User: How can a nanobody grip a site that mixes exposed strand backbone with hydrophobic side chains and scattered charges? The target is bacterial D-aminoacyl-tRNA deacylase.

Target: MRLVVQRVLEAGVRVDDTPVATIGTGLLVLAGFGKDDDETLPDSRRWNAMCDKLIDLRIFPDAEGRMNRSLREHGGEVLLVSQFTLYADLRRGRRPSFQTAAPPDTARNLYERLVHDIDARLPGRVSSGIFGALMHVSLINWGPVTLCLDDAELFPEASVAG

Starting binder: QVQLVESGGGLVQAGGTLKLSCAASGSISSAALMAWYRQAPGKQRELVASIQSRGRTIYADSVKGRFTISKDNAENTLYLRMNSLKPEDTAVYYCKALYREDGEVYAYWGQGTQVTVSS

Predicted complex (target, then binder):
């Protein structure tokens, strides 16, 4: 599982010119799943650790402008957008390969579970795109602040065990 | 292939209440998004409200606090409850639905229902 996380003043998604989701201050999260991610991943310790890390990362300014507040403490919102291209293999030629991405049905199920599990942590503060749609994503990056989270890098071996 | 039919429009006095319905021929529980749009004479069609399959809603600033979008999956119907109506709310109101089929998203529109708010 890979997350690209941007701190935003605002973000939104449109599909067929229709606004689907909009948030004020908070996080825009692009979420992708790898070919080795299956239906058991959401029951794992590393899944829960990734969800908790997203919510509790201290990347919001305190009264002195230092990054000492989490999203939870800031009271911001989350916009979760599926992004299978986070699993692009760029090692061969100029055409990206997506062989390392999860199959579409698996990715959809994991994405929908991620939306559910983040909403359980932040009730009423989570918005989502439409999986598989051509999405127009808008944002104002605040900072900028952009982070890449990879569960295999953050929680090696011990996370896989449970 | 999905047909959307709006009803419940009409003439109402300012400050009044009206409830629009949109009956769908396809299941609304499988729709990725449903929305109400409106078009006043001489203006562009604009979003009024949208609702995702998970129940999250978006409202245009001009209707926040006055209008409520909802859906009833058992009745296969989208609703718009409009309170505290103003003459500026006079428009043709359209139902829209987005459906996912085979990795593609398709948009469907109703024919519209007229709402007229008199002073």
């Amino acid at each position: 599982m890979r997350l690209v996380v941007q701190r935003v003043l605002e973000a939104g998604v449109r599909v067929d010119d229709t606004p689907v989701a909009t948030i004020g201050t908070g996080l825009l999260v692009l979420a992708g799943f790898g070919k080795d991610d299956d239906e058991t991943l959401p029951d794992s310790r590393r899944w829960n650790a990734m969800c908790d890390k997203l919510i509790d990362l201290r990347i919001f300014p305190d009264a002195e402008g230092r990054m000492n507040r989490s999203l939870r403490e800031h009271g911001g919102e989350v916009l979760l957008v599926s992004q299978f291209t986070l699993y692009a293999d760029l090692r061969r030629g100029r055409r990206p390969s997506f062989q390392t991405a999860a199959p579409p049905d698996t990715a959809r199920n994991l994405y929908e579970r991620l939306v559910h599990d983040i909403d359980a942590r932040l009730p009423g503060r989570v918005s989502s795109g439409i999986f598989g749609a051509l999405m127009h994503v808008s944002l104002i990056n605040w900072g900028p602040v952009t982070l890449c989270l990879d569960d295999a890098e953050l929680f090696p071996e011990a996370s896989v065990a449970g | 292939q999905v047909q959307l039919v709006e009803s419940g429009g009409g003439l109402v006095q300012a400050g009044g209440t009206l409830k629009l319905s949109c009956a769908a021929s396809g299941s609304i529980s499988s729709a990725a998004l449903m929305a109400w749009y409106r078009q006043a004479p001489g203006k562009q069609r604009e979003l009024v409200a949208s609702i995702q399959s998970r129940g999250r809603t978006i409202y245009a600033d001009s209707v926040k606090g006055r209008f409520t979008i909802s859906k009833d999956n058992a009745e296969n119907t989208l609703y718009l409850r409009m309170n505290s109506l103003k003459p500026e709310d006079t428009a043709v109101y359209y139902c829209k639905a987005l459906y996912r089929e085979d990795g593609e998203v398709y948009a469907y529109w109703g024919q519209g229902t007229q709402v007229t708010v008199s002073s």

Advisor: It has to match hydrogen bonds, shape and charge together. All structures and binding changes here are computed, not measured. Numbering runs sequentially along each chain, without an antibody scheme.

User: Binder Ile58 rests on target Pro19 through Thr22, Leu98 meets target Val15, and Arg100 hydrogen-bonds to target Phe131's backbone near Arg108. What is your verdict on methionine, phenylalanine and glutamate in their respective places: help, hindrance or neither?

Advisor: A predicted hindrance. Glu100 pairs with target Arg108 and Phe98 reaches further, but Met58 loses target Thr22, and binder Ser50 loses its bond to target Pro19's backbone. Those strand losses may outweigh the gains.

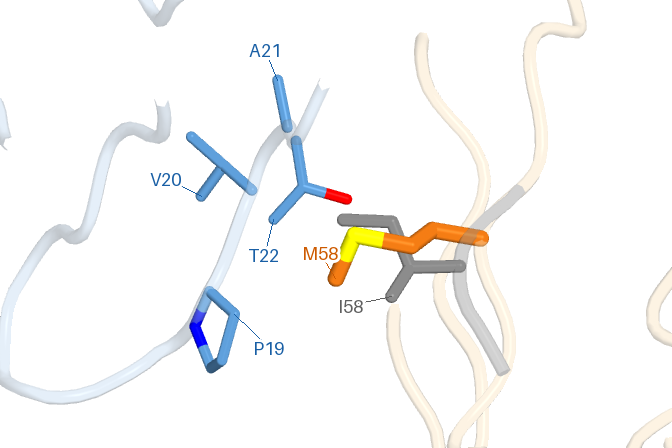
Methionine (orange) in place of Ile58 (gray), with target Pro19 through Thr22 in blue. These views use one predicted model apiece and draw its polar contacts as dashes; the text goes by what most predictions agree on, which may be fewer bonds.

User: Could serine in place of Arg54, which touches target Val115, boost affinity alongside methionine and histidine in place of that same Leu98 and Arg100?

Advisor: No, binding is predicted to drop greatly. The binder has no reliable placement, so contacts cannot explain why.

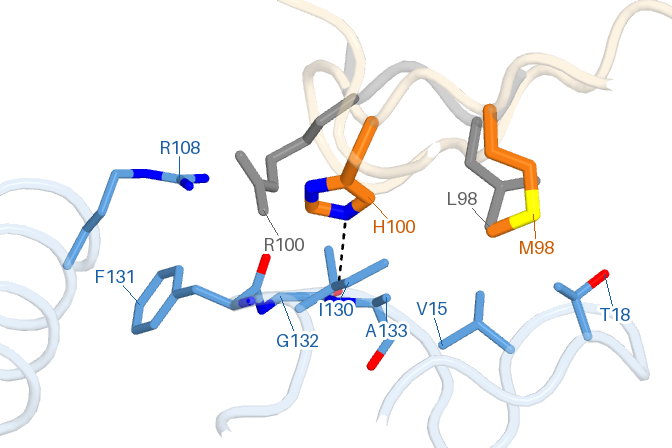
Histidine in place of Arg100 and methionine in place of Leu98, near target Val15, Arg108 and Phe131.

User: Is histidine in place of Ala35, which grazes target Thr18, an upgrade?

Advisor: No, it's a steep predicted downgrade, with no dependable binding geometry. There may be no room for a ring.

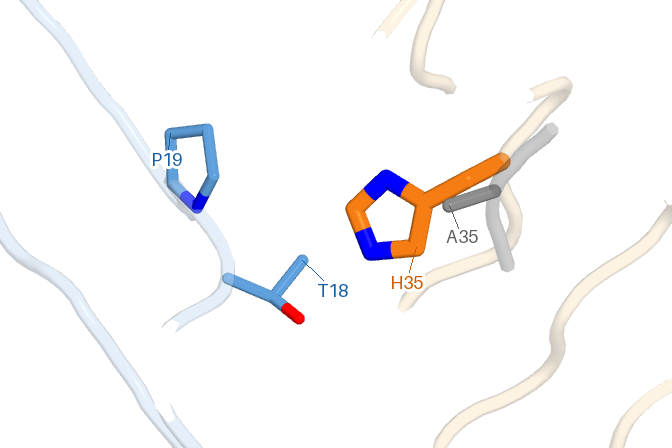
Histidine in place of Ala35, near target Thr18 and Pro19.

User: Assess whether glycines in place of Ala35 and Arg100 damage binding, together with serine in place of Gly103, which skims target Gly132.

Advisor: They do; predicted binding suffers badly. Gly35 makes no lasting contact, Gly100 loses the bond to target Phe131, and Ser103 only brushes the surface. The new glycines may also loosen the binder.

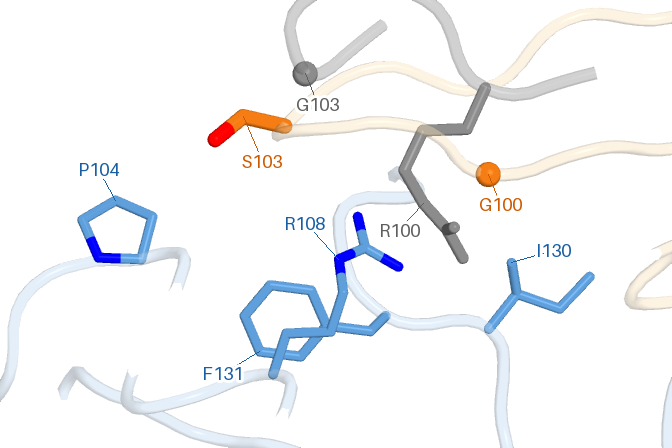
Glycine in place of Arg100 and serine in place of Gly103, near target Pro104, Arg108 and Phe131.

User: Does serine in place of Ile58, which lies along target Pro19 through Thr22, hurt binding?

Advisor: Yes, it hurts predicted binding severely, leaving no convincing complex. A small polar side chain probably cannot replace isoleucine's hydrophobic cover.

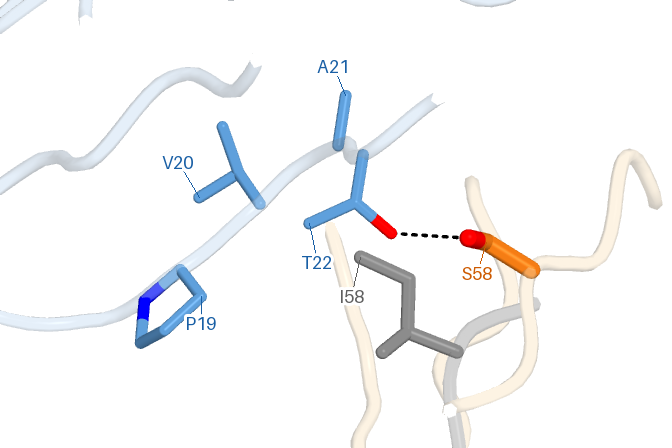
Serine in place of Ile58, beside target Pro19 through Thr22.

User: Binder Ala32 touches target Ile130, while Arg56 bonds to target Glu77, Gly124, Val126 and Ser127. Are proline in place of Ala32, lysine in place of Arg56 and tyrosine in place of Arg100 a help, a hindrance or neither?

Advisor: A predicted help, and this design becomes the running best. Pro32 keeps target Ile130, and Lys56 bonds only to target Gly124. Tyr100 lies against target Arg108 and Phe131 and hydrogen-bonds to both. Trading charge repulsion for aromatic packing plausibly helps, though no change is isolated.

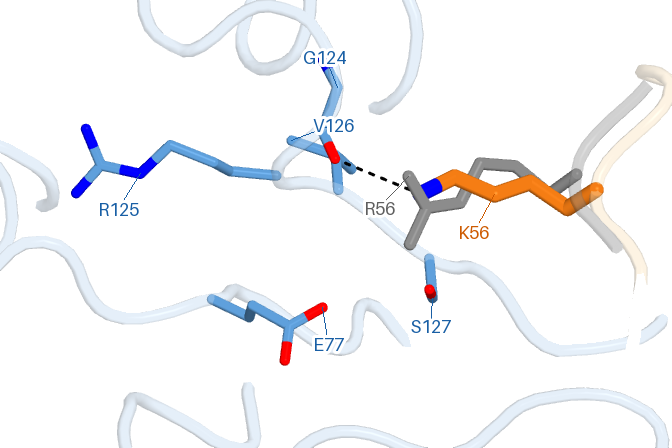
Lysine in place of Arg56, near target Glu77 and Gly124 through Ser127.

User: Binder Leu33 touches target Thr18 and Val20, on the strand that Ala35 grazes and Ile58 covers. Could tyrosine, serine and valine in their respective places boost affinity?

Advisor: No, predicted binding falls sharply. No trustworthy arrangement emerges; tyrosine may crowd the strand, but the cause is unresolved.

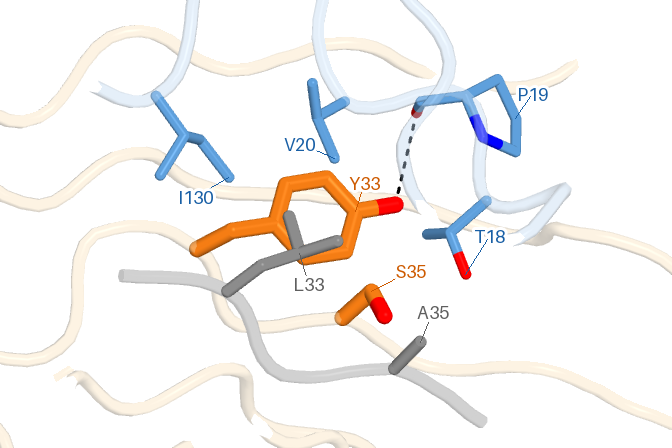
Tyrosine in place of Leu33 and serine in place of Ala35, near target Thr18, Val20 and Ile130.

User: Binder Ser50 bonds to target Pro19, Leu98 meets Val15, and Tyr100 covers Arg108 and Phe131. Are arginines in place of Ser50 and Tyr100, with phenylalanine in place of Leu98, an upgrade over the running best?

Advisor: No, a predicted downgrade. Arg50 bonds to the target backbone at Pro19 and Val20, and Phe98 spreads further, but Arg100 again faces target Arg108. That repulsion may contribute, as may binder Gln52 losing target Ser128.

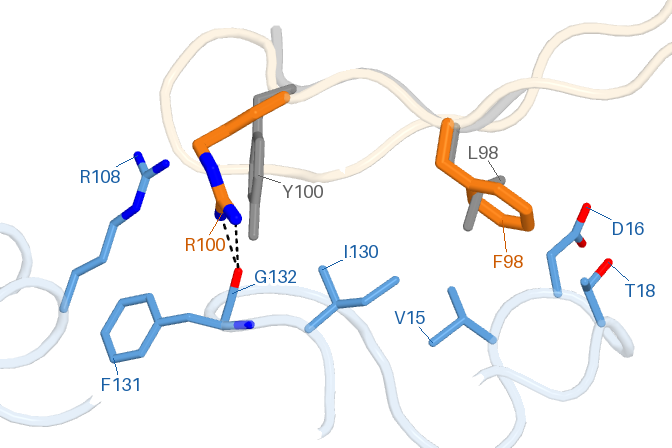
Arginine in place of Tyr100 and phenylalanine in place of Leu98, near target Val15, Thr18 and Arg108.

User: Assess whether phenylalanine in place of Leu98 alone, against target Val15, damages binding.

Advisor: It doesn't; predicted binding improves, and the change is kept. The ring spans target Val15, Asp16 and Thr18, while binder Leu33 gains target Ile130. Phenylalanine apparently fills this space better, a benefit masked in the earlier combinations.

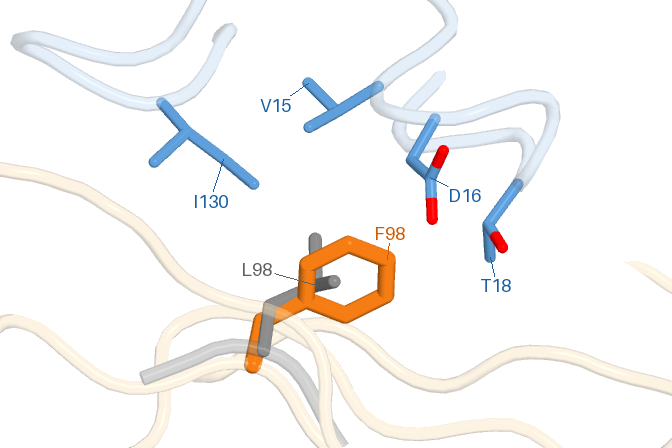
Phenylalanine in place of Leu98, near target Val15, Asp16, Thr18 and Ile130.

User: Binder Pro32 touches target Ile130, Ile58 covers Pro19 and Ala21, and Val105 meets Ala133. Do glutamine, valine and proline in their respective places hurt binding?

Advisor: Yes, heavily, by prediction. Gln32 gains a bond to target Phe131, but Val58 hardly reaches the strand and Pro105 shifts to target Gly132. Binder Ser50 and Lys96 lose their bonds to the target backbone, suggesting a loosened grip.

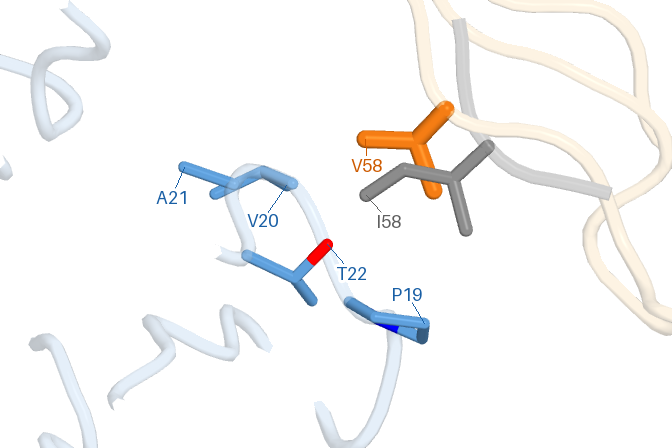
Valine in place of Ile58, beside target Pro19 through Thr22.

User: Binder Gln52 now just brushes target Val20 and Ser128, Arg54 meets Val115, and Gly103 skims Gly132. What is your verdict on asparagine, serine and lysine in their respective places?

Advisor: A predicted help, and all three carry forward. Asn52 bonds to target Val20's backbone, Lys103 forms a salt bridge with target Asp105, and Ser54 has no lasting partner. Either new interaction could account for the gain.

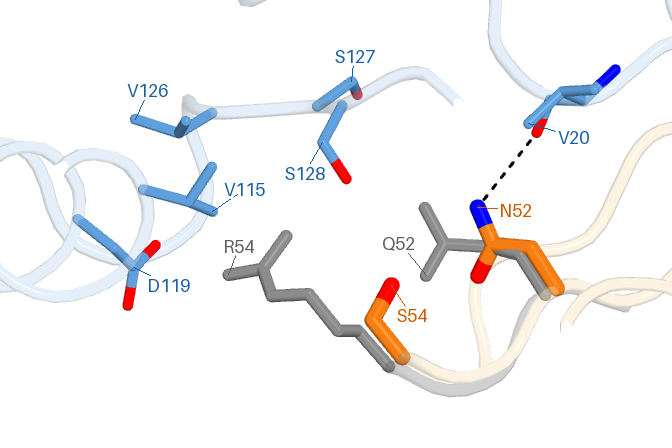
Serine in place of Arg54 and asparagine in place of Gln52, near target Val20, Val115 and Ser128.

User: Could aspartate in place of Lys56, now bonded to target Val126's backbone, boost affinity?

Advisor: No, computed binding stays about level, so lysine remains. Asp56 merely grazes target Ser127, suggesting that the lost bond matters little.

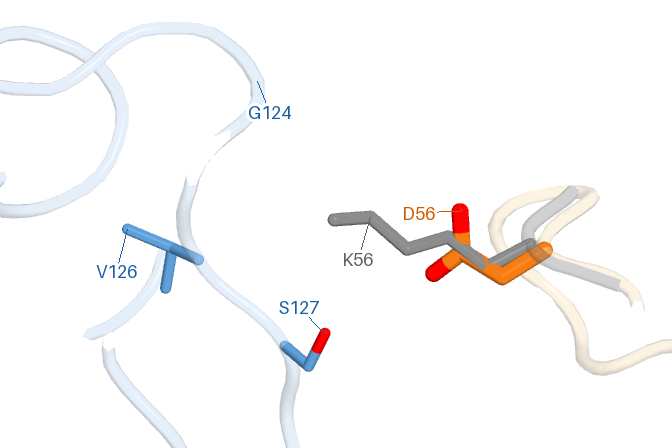
Aspartate in place of Lys56, near target Gly124, Val126 and Ser127.

User: Binder Leu33 now spans target Thr18 through Val20 and Ile130, while Phe98 and Tyr100 cover the target's Val15 and Phe131 patches. Are arginine, isoleucine and asparagine in their respective places an upgrade?

Advisor: No, a large predicted downgrade, without a credible bound position. Giving up both rings while putting charge against a hydrophobic patch probably undermines the interface.

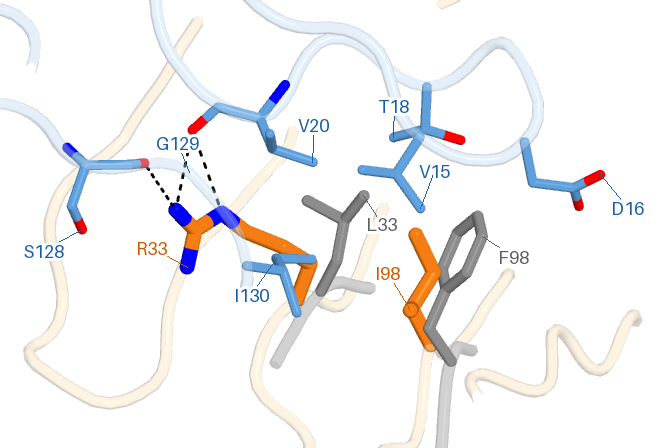
Arginine in place of Leu33 and isoleucine in place of Phe98, near target Val15, Thr18, Val20 and Ile130.

User: Assess whether isoleucine in place of that same Leu33, alone, damages binding.

Advisor: It does; modelled binding suffers greatly. Ile33 keeps only target Ile130, and binder Asn52 loses its bond to target Val20. Branching nearer the backbone seems to spoil the fit despite similar hydrophobicity.

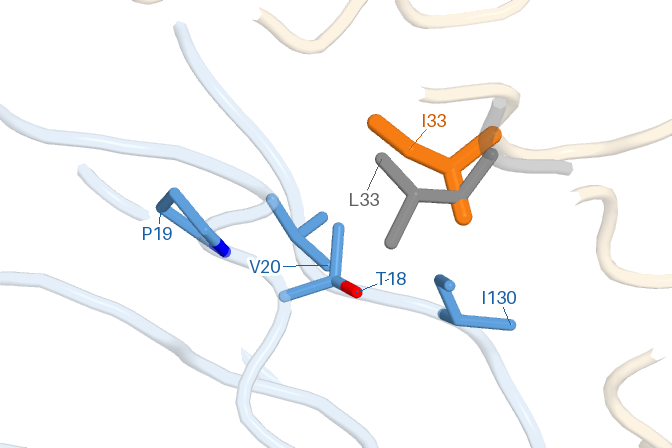
Isoleucine in place of Leu33, near target Thr18 through Val20 and Ile130.

User: Binder Pro32 touches target Ile130, Lys103 pairs with target Asp105, and Glu104 has no regular partner. Do alanine, aspartate and serine in their respective places hurt binding?

Advisor: Yes, they are expected to. Ala32 keeps the contact and Ser104 stays free, but Asp103 puts negative charge beside target Asp105, the likeliest cause.

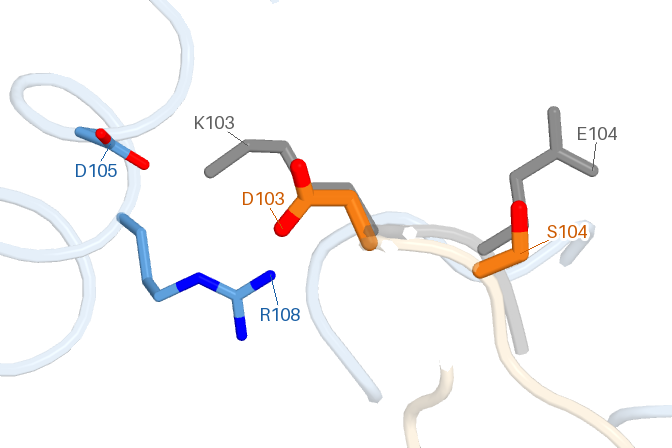
Aspartate in place of Lys103 and serine in place of Glu104, near target Asp105 and Arg108.

User: Binder Asn52 and Lys56 bond to target Val20 and Val126, and Phe98 covers Val15, Asp16 and Thr18. Is restoring glutamine, arginine and leucine in their respective places a help, a hindrance or neither?

Advisor: A major predicted hindrance. Gln52 adds bonds to target Ser128 and Arg56 pairs with target Asp119, yet Leu98 reaches only target Val15, and binder Leu33 loses target Ile130. Central packing seems to outweigh the extra polar contacts.

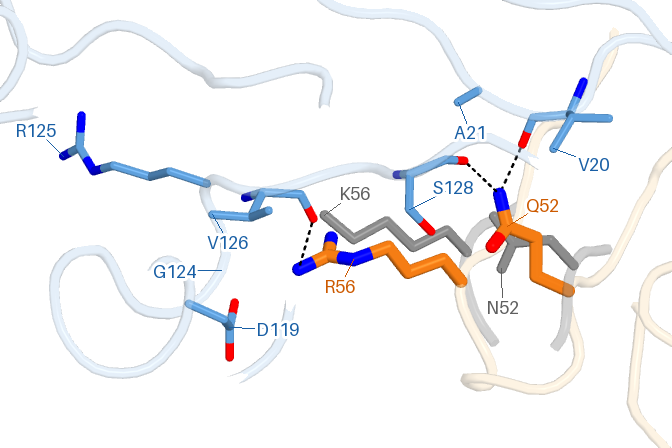
Arginine in place of Lys56 and glutamine in place of Asn52, near target Val20, Asp119, Val126 and Ser128.

User: Binder Ser50 bonds to target Pro19, Tyr100 covers Arg108 and Phe131, and Val105 meets Ala133. Could histidine, aspartate and threonine in their respective places boost affinity?

Advisor: No, they are predicted to weaken binding drastically. The binder's position is too uncertain for contacts to give a reason.

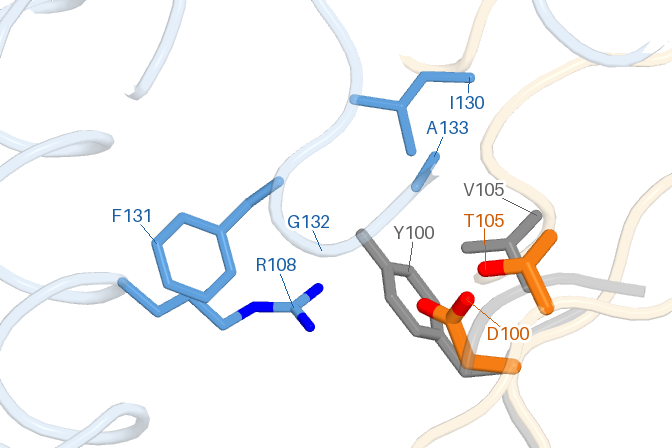
Threonine in place of Val105 and aspartate in place of Tyr100, overlaid on the earlier pose near target Arg108, Phe131 and Ala133.

User: Which design comes out best, and what does this target want?

Advisor: The best carries Pro32, Asn52, Ser54, Lys56, Phe98, Tyr100 and Lys103. Its interface is confidently modelled, and its predicted binding is far better than the starting binder's.

Final binder: QVQLVESGGGLVQAGGTLKLSCAASGSISSAPLMAWYRQAPGKQRELVASINSSGKTIYADSVKGRFTISKDNAENTLYLRMNSLKPEDTAVYYCKAFYYEDKEVYAYWGQGTQVTVSS

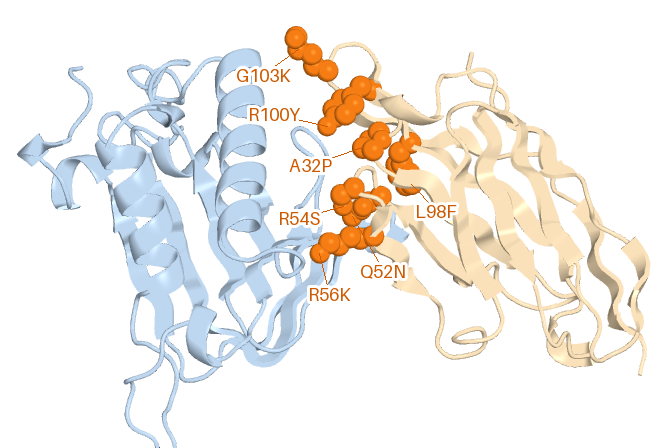
The final complex, with the target pale blue, the binder pale orange and changed side chains as orange spheres.

The predictions favor closely fitted hydrophobic cover from target Val15 to Ala21, supplied by binder Leu33, Ile58 and Phe98, each supported by a single-change comparison. Around these, binder Tyr37, Ser50, Asn52 and Lys96 hydrogen-bond to the same stretch. Combined changes also point to tyrosine at binder position 100, against target Arg108 and Phe131, and a positive charge at 103, facing target Asp105. Binder position 56 seems more tolerant.

They disfavor bulk at binder position 35, a smaller side chain at 58, even a subtle reshaping of Leu33, and like charges beside target Asp105 or Arg108.